# Tuning an antibody Fv against a Halopelagius protein

The starting design was an antibody Fv modelled against a halobacterial output domain-containing protein from Halopelagius, possibly a single domain of it. All structures and outcomes here were computed, not measured.

Target: MESNESPHNRYEVGDEEATVAVVTAVAQEEGRDPLDLPPLYGTIDPDVLEAVARSEVGDEYWVAFSYCGYRVEVKSTGTVTVTP

Starting design: VH: EVQLVESGGGLVQPGGSLRLSCAASGFTFSDYLMHWVRQAPGKGLEWVASINPELDFTSYADSVKGRFTISADTSKNTAYLQMNSLRAEDTAVYYCARHYVKGKDPSKEYSGFDYWGQGTLVTVSS VL: DIQMTQSPSSLSASVGDRVTITCRASQSILDFLAWYQQKPGKAPKLLIYSASTLQSGVPSRFSGSRSGTDFTLTISSLQPEDFATYYCQQHLSYPTFGQGTKVEIK

Backbone model:
């Protein structure tokens, strides 16, 4: 039986900054120290990530990008999804 | 041996334009972000712009957005900074620097700007 | 933007003194902090990366540490060649530098 959705590929921004949440999530998926990952600002505008993660609009929306070979999705709900 | 050599600085009137170059050698250019950092006379360091040459992804400080354009030519291992609508406050030494981005080699611990060029002076004055 | 508040802006010390320079980040940056040394007329030189790791070729009298969002550069015994300006820099997000600390020999 295959799982199409692993509980370990979904993360939350929570009380942290969106940049911290994304770097930490990808590091966990890579099994690496966050310090060993390339700079996130070389791939996506960190201000866009923060704006999406802090959105107060009623409709859900998101930004998706590639980082460290993963597809990363940051939703206005604060959910971060990291897919190989 | 790693080298970064900036060129293209000079004296320019307000409203004018200059194009800076940063010629790189001694490393795999596409493995690095390239940065421009400036320093006004007697002042501190200010990040200006970055490019990820592999992704052609660019970033700018708010102070230069809409006026400066960073680019790279990977066939020449060179980064560029096109500076338009120059102002007196753009007067500075402009450094280029590199930052490792390739990502999957933990032996590459370049978690800072580990190499800087010598800088090129831009003076914006009447 | 992540602001880096560096202190002091300048200090005078004698050869052999222990010198401490601090930086505070306006938010969590984990250990994405570097320290640079800049001598007059020269480009900055990387001293410490990842908050506490010495760059190759940097003398062991230099050290870095972190406590939360507070970062410290220490020179355990100041030497004449350490007369320079020191900058901290975060690179979790778009890079930002502290204002610099000029170290002068008394």

With each chain numbered sequentially, heavy-chain Leu33, His35, Asn52, Phe57 and His99 gathered around the target stretch from Pro39 to Ile44. Light-chain Leu30 and Phe32 covered a hydrophobic patch of target Val20, Val23, Pro34 and Leu35, while light-chain Tyr94 reached target Asp45 and Pro46.

Each step was compared with the parent sequence, the best design up to then. Replacements were carried forward only when the variant ranked higher.

## Step 1: heavy-chain F57Y

F57Y added a hydroxyl to heavy-chain Phe57, which lay against target Gly42, Thr43 and Ile44. The ranking was essentially unchanged. Tyr57 kept those contacts and hydrogen-bonded to the target Asp45 backbone, perhaps gaining only enough to offset the cost of shedding water.

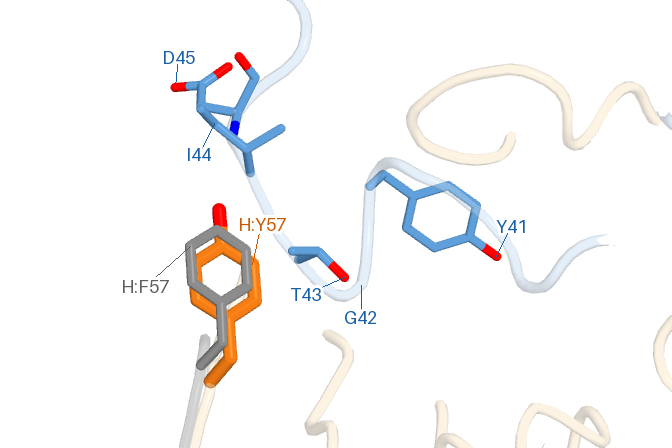
Heavy-chain F57Y near target Tyr41 to Asp45, with the old side chain gray, the new one orange and target residues blue. In every panel, a dashed line is a polar contact in that particular model; the discussion ignores those that don't recur across predictions.

## Step 2: heavy-chain S50G

Heavy-chain Ser50, which only grazed target Tyr41, became glycine. The variant ranked about level with the parent sequence. Gly50 made no lasting contact, suggesting that the serine had contributed little.

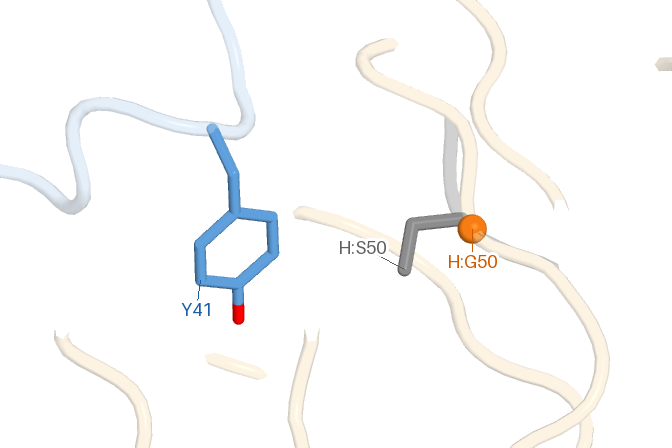
Heavy-chain S50G beside target Tyr41.

## Step 3: heavy-chain H99E, Y100F and Y110F

Of the heavy-chain residues replaced, His99 touched target Pro39 and hydrogen-bonded to Tyr41, Tyr100 brushed Pro39, and Tyr110 had no stable contact. The combination ranked higher and became the parent sequence.

Glu99 preserved the histidine's contacts, and its carboxylate may have better suited the target's tyrosine hydroxyl. Neither phenylalanine added contacts, but heavy-chain Lys102 now reached target Leu35 and Asp36. No single replacement could be credited.

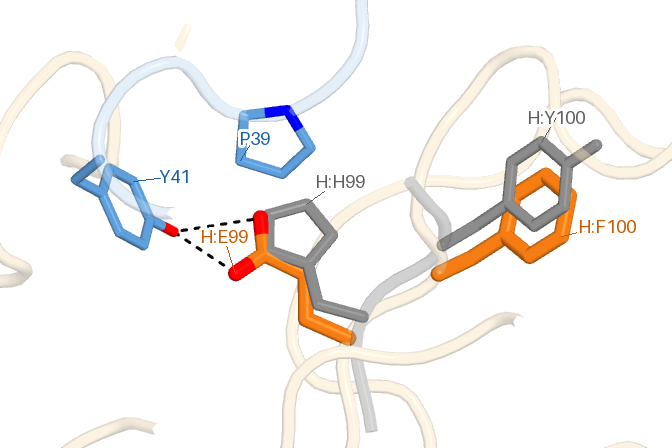
Heavy-chain H99E and Y100F with target Pro39 and Tyr41.

## Step 4: heavy-chain L33I and N52H, light-chain Y94K

Before these replacements, heavy-chain Leu33 covered target Pro39, Tyr41 and Gly42, and heavy-chain Asn52 hydrogen-bonded to the Gly42 backbone. Light-chain Tyr94 met target Tyr41, Asp45 and Pro46. The result was a far poorer predicted binder. It could not be placed reliably on the target, so the cause remained unclear.

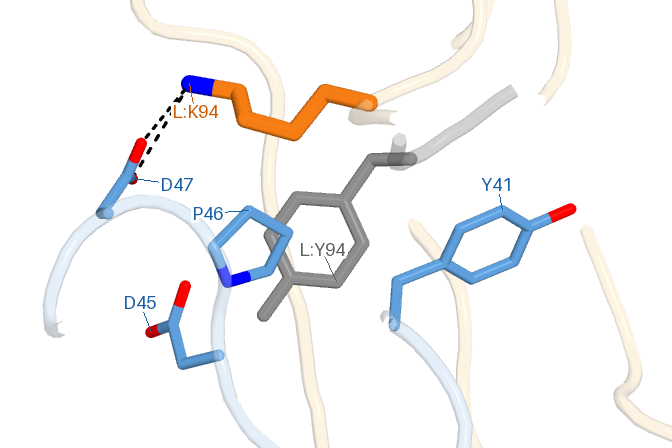
Light-chain Y94K near target Tyr41, Asp45, Pro46 and Asp47.

## Step 5: heavy-chain L33A and L55I, light-chain F32W

This step shortened heavy-chain Leu33 over target Pro39, Tyr41 and Gly42, reshaped heavy-chain Leu55 near Thr43, and enlarged light-chain Phe32 against target Pro34 and Leu35. It greatly underperformed in silico. No dependable binding geometry emerged. Both this and the previous variant altered Leu33, which cast suspicion on that change without isolating it.

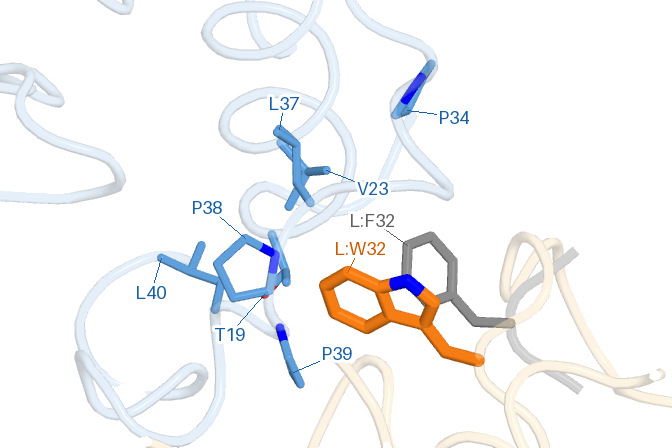
Light-chain F32W near target Val23, Pro34 and Leu37.

## Step 6: heavy-chain F113Y, light-chain Q27K and S50M

Here the replacements fell on heavy-chain Phe113, which skimmed target Tyr41, and light-chain Gln27 and Ser50, which touched target Glu17 and Leu35 respectively. The set was computed to be highly unfavorable. The modelled complex was too uncertain to show whether Lys27 paired with target Glu17.

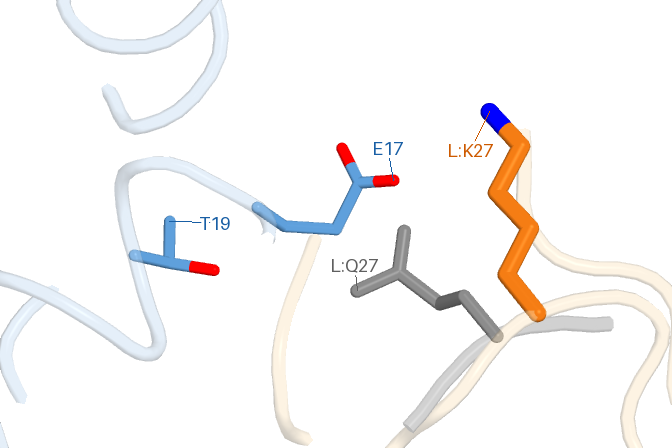
Light-chain Q27K, overlaid on the parent pose, near target Glu17 and Thr19.

## Step 7: light-chain Y94L

Leucine replaced light-chain Tyr94, which rested on target Tyr41, Asp45 and Pro46 and hydrogen-bonded to Asp45. The variant outperformed the parent sequence in silico and took its place.

Leu94 retained only the Pro46 contact, while heavy-chain Glu99 settled against target Tyr41. A smaller nonpolar side chain may have suited the proline ring and let its neighbors adjust; the hydrogen bond appeared dispensable.

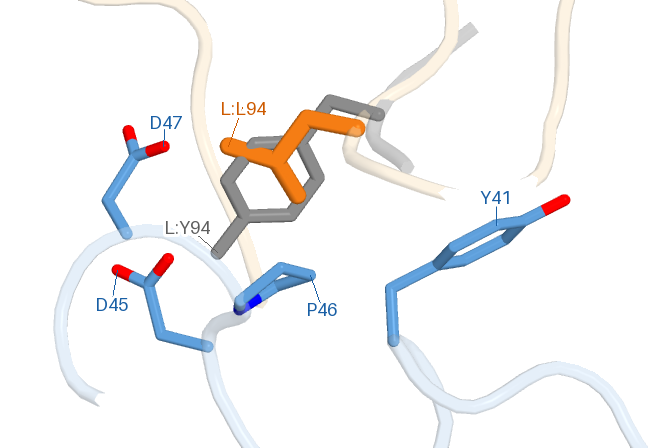
Light-chain Y94L with target Tyr41, Asp45 and Pro46.

## Step 8: heavy-chain L55E

L55E put a negative charge where heavy-chain Leu55 lightly touched target Gly42 and Thr43. It ranked lower. Glu55 only grazed Gly42, a difference too small to explain the result, though an added carboxylate may have been unwelcome near this acidic target.

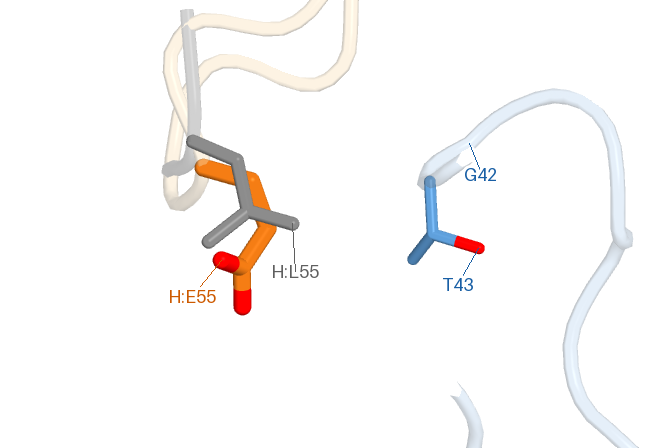
Heavy-chain L55E beside target Gly42 and Thr43.

## Step 9: heavy-chain K102A

Heavy-chain Lys102, hydrogen-bonded to the target Leu35 backbone and lying along Asp36 and Leu37, was cut back to alanine. This made a much poorer predicted binder. Ala102 reached only Leu37. Losing the hydrogen bond, the long side chain and a positive charge near target Asp36 could each have mattered.

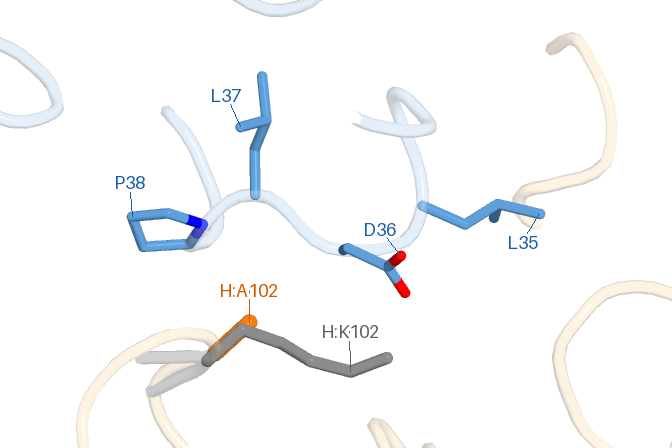
Heavy-chain K102A with target Leu35 to Pro38.

## Step 10: heavy-chain F100M, V101W and G103R

Among these heavy-chain positions, Phe100 brushed target Pro39, Val101 brushed Pro38 and Pro39, and Gly103 made no regular contact. Together the replacements were computed to be favorable, and all entered the parent sequence.

Trp101 spread across target Pro38, Pro39, Gly42 and Thr43, while Met100 stayed marginal. Arg103 formed a salt bridge with target Asp36, despite the like charge of target Arg32 nearby. Heavy-chain Phe110 gained contacts with Asp36 and Leu37, although heavy-chain Lys102 lost its hydrogen bond. Aromatic rings pack well on prolines, so that packing and the new charge pair plausibly outweighed the loss, though neither was tested alone.

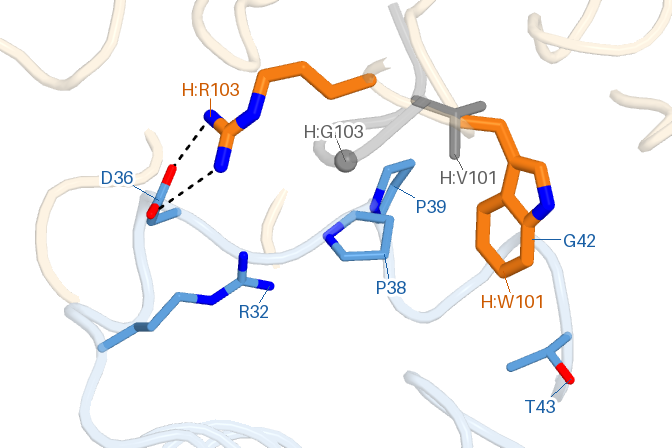
Heavy-chain V101W and G103R with target Arg32, Asp36, Pro38 and Pro39.

## Step 11: heavy-chain F57S

F57S removed the ring of heavy-chain Phe57, which spanned target Tyr41 to Ile44. The variant ranked far lower. Ser57 hydrogen-bonded to the target Thr43 backbone, but the ring's packing vanished, and heavy-chain Leu55 and Trp101 lost touch with Thr43. Since tyrosine had been tolerated, the aromatic surface was probably what counted.

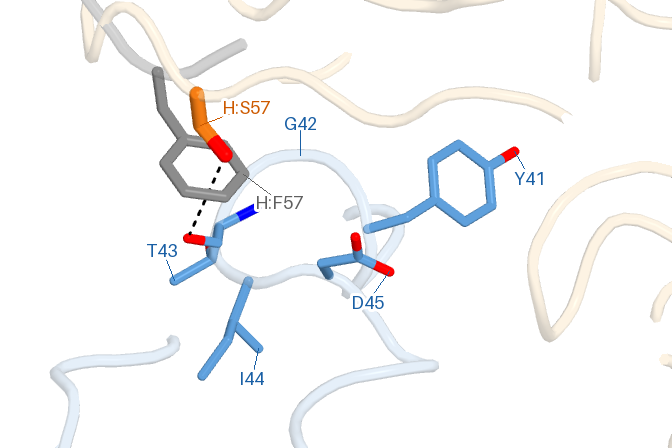
Heavy-chain F57S alongside target Tyr41 to Asp45.

## Step 12: heavy-chain L33R and F57R, light-chain S50T

Arginines replaced heavy-chain Leu33 and Phe57, which together covered target Pro39 and Tyr41 to Ile44, and threonine replaced light-chain Ser50 beside target Leu35. In silico, the design underperformed severely. Its placement was unreliable, but long charged side chains would be expected to fit poorly on this uncharged stretch.

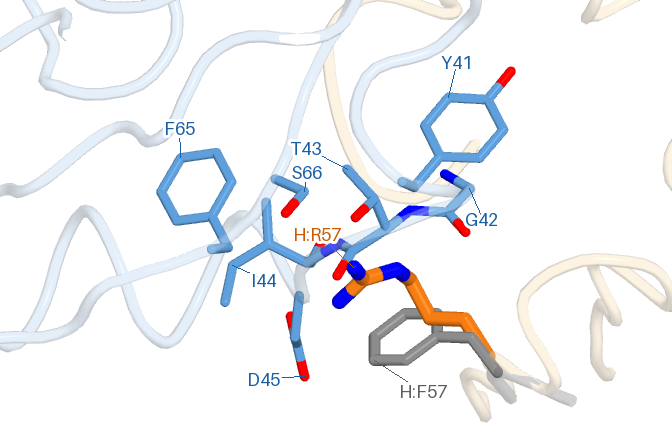
Heavy-chain F57R, overlaid on the parent pose, near target Tyr41 to Asp45, Phe65 and Ser66.

## Step 13: light-chain L30D

Aspartate replaced light-chain Leu30, which sat against target Val20 and Pro34. The change was computed to be unfavorable. Asp30 held no persistent contact, and light-chain Phe32 lost target Val23. The nonpolar patch probably offered a carboxylate nothing in exchange for its surrounding water.

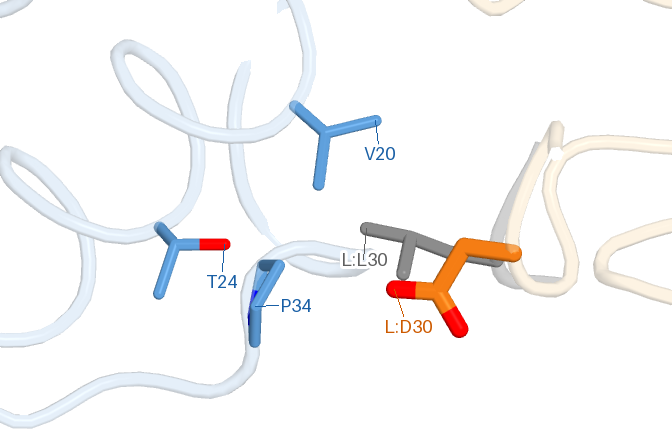
Light-chain L30D near target Val20, Thr24 and Pro34.

## Step 14: heavy-chain F57D, W101P and F110L

This step exchanged heavy-chain aromatics: Phe57 on target Tyr41 to Ile44, Trp101 on Pro38, Pro39, Gly42 and Thr43, and Phe110 on Asp36 to Pro38. It ranked much lower than the parent sequence. No trustworthy complex was obtained, although removing so much packing surface was a plausible cause.

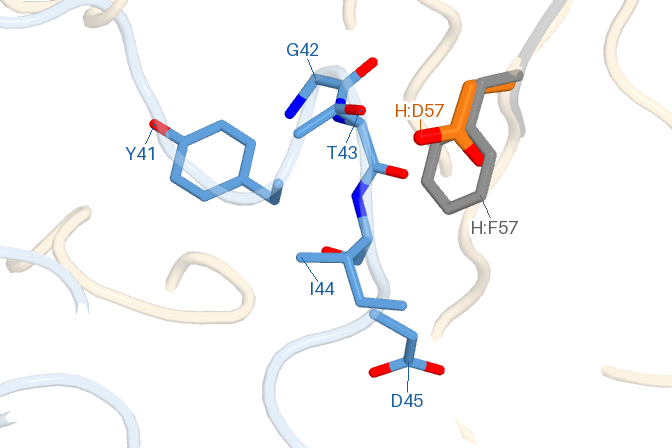
Heavy-chain F57D, overlaid on the parent pose, with target Tyr41 to Asp45.

## Step 15: heavy-chain F57S and R103K, light-chain L94K

Serine again replaced heavy-chain Phe57 over target Tyr41 to Ile44. Lysines replaced heavy-chain Arg103, paired with target Asp36, and light-chain Leu94, then touching target Tyr41 and Pro46. The variant was a poorer predicted binder.

Ser57 contacted only Thr43, and Lys103 lost the salt bridge, but Lys94 formed one with target Asp47. The drop was smaller than with F57S alone, so that pairing may have partly compensated.

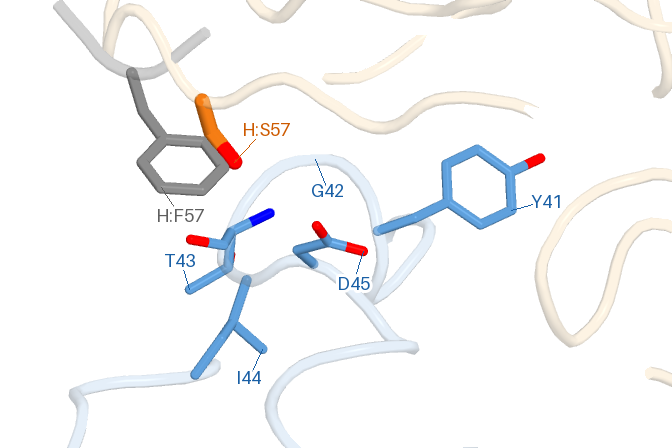
Heavy-chain F57S near target Tyr41 to Asp45.

## Step 16: heavy-chain H35Y and F110V, light-chain D31W

In the parent sequence, heavy-chain His35 touched target Tyr41, heavy-chain Phe110 lay along target Asp36 to Pro38, and light-chain Asp31 met target Leu35. Replacing them was computed to be strongly unfavorable.

Tyr35 hydrogen-bonded to Tyr41 and Trp31 stayed on Leu35, but Val110 fell out of contact and heavy-chain Arg103 lost its salt bridge. A loosened hold around target Asp36 may have contributed.

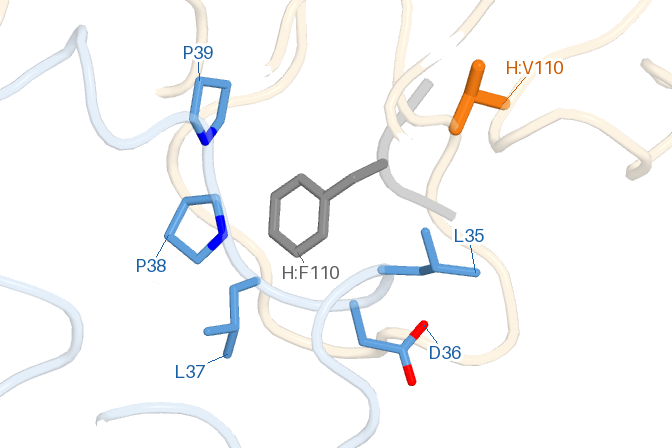
Heavy-chain F110V beside target Leu35 to Pro39.

## Step 17: light-chain F32M, S50F and S93L

These light-chain replacements involved Phe32 on target Val23, Pro34 and Leu35, Ser50 on Leu35, and Ser93 on Pro46. The variant underperformed in silico by a wide margin. Met32 kept only Leu35, Phe50 stayed on Leu35, and Leu93 added target Thr19. Lost ring packing or crowding by the larger side chains could have been responsible.

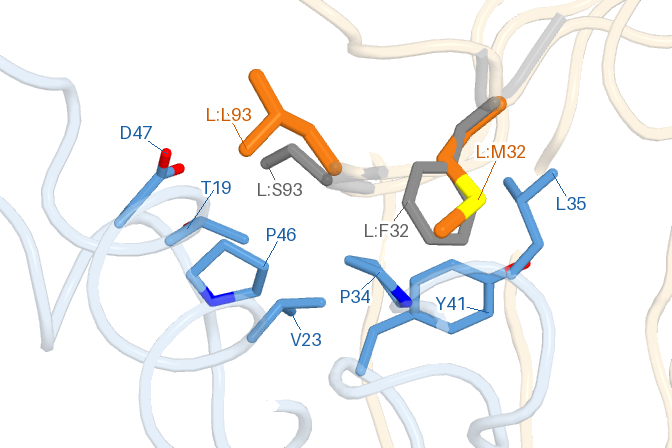
Light-chain F32M and S93L with target Thr19, Val23, Pro34, Leu35 and Pro46.

## The resulting design

The best design came from step 10. It carried heavy-chain H99E, Y100M (by way of phenylalanine), V101W, G103R and Y110F, plus light-chain Y94L. It ranked far higher than the start, with a confidently predicted interface.

Final sequence: VH: EVQLVESGGGLVQPGGSLRLSCAASGFTFSDYLMHWVRQAPGKGLEWVASINPELDFTSYADSVKGRFTISADTSKNTAYLQMNSLRAEDTAVYYCAREMWKRKDPSKEFSGFDYWGQGTLVTVSS VL: DIQMTQSPSSLSASVGDRVTITCRASQSILDFLAWYQQKPGKAPKLLIYSASTLQSGVPSRFSGSRSGTDFTLTISSLQPEDFATYYCQQHLSLPTFGQGTKVEIK

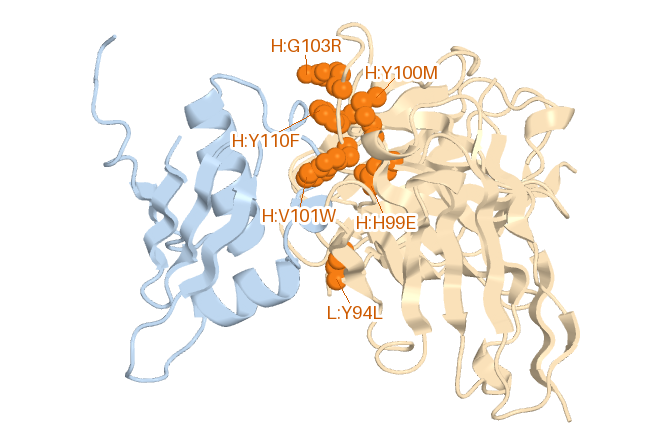
The final complex, with the target pale blue, the binder pale orange and side chains that differ from the start as orange spheres.

## What this target wants from a binder

The predictions favored broad, largely nonpolar coverage of target Pro38 to Ile44. The clearest need was an aromatic ring at heavy-chain position 57. Heavy-chain Leu33, Trp101 and Glu99, a hydrogen-bond partner for target Tyr41, also appeared to suit this surface, though they were changed only in combinations.

Around target Asp36, the favored arrangement was positive charge from heavy-chain Lys102 and Arg103, with Phe110 packed alongside. On the light chain, it was hydrophobic Leu30 and aromatic Phe32 against the patch around target Pro34, and leucine rather than tyrosine at position 94 against target Pro46.

The predictions argued against acids at heavy-chain position 55 or light-chain position 30, and against trimming heavy-chain Phe57 or Lys102. An extra hydrogen bond was not enough by itself to improve predicted binding, especially when it came at the expense of packing.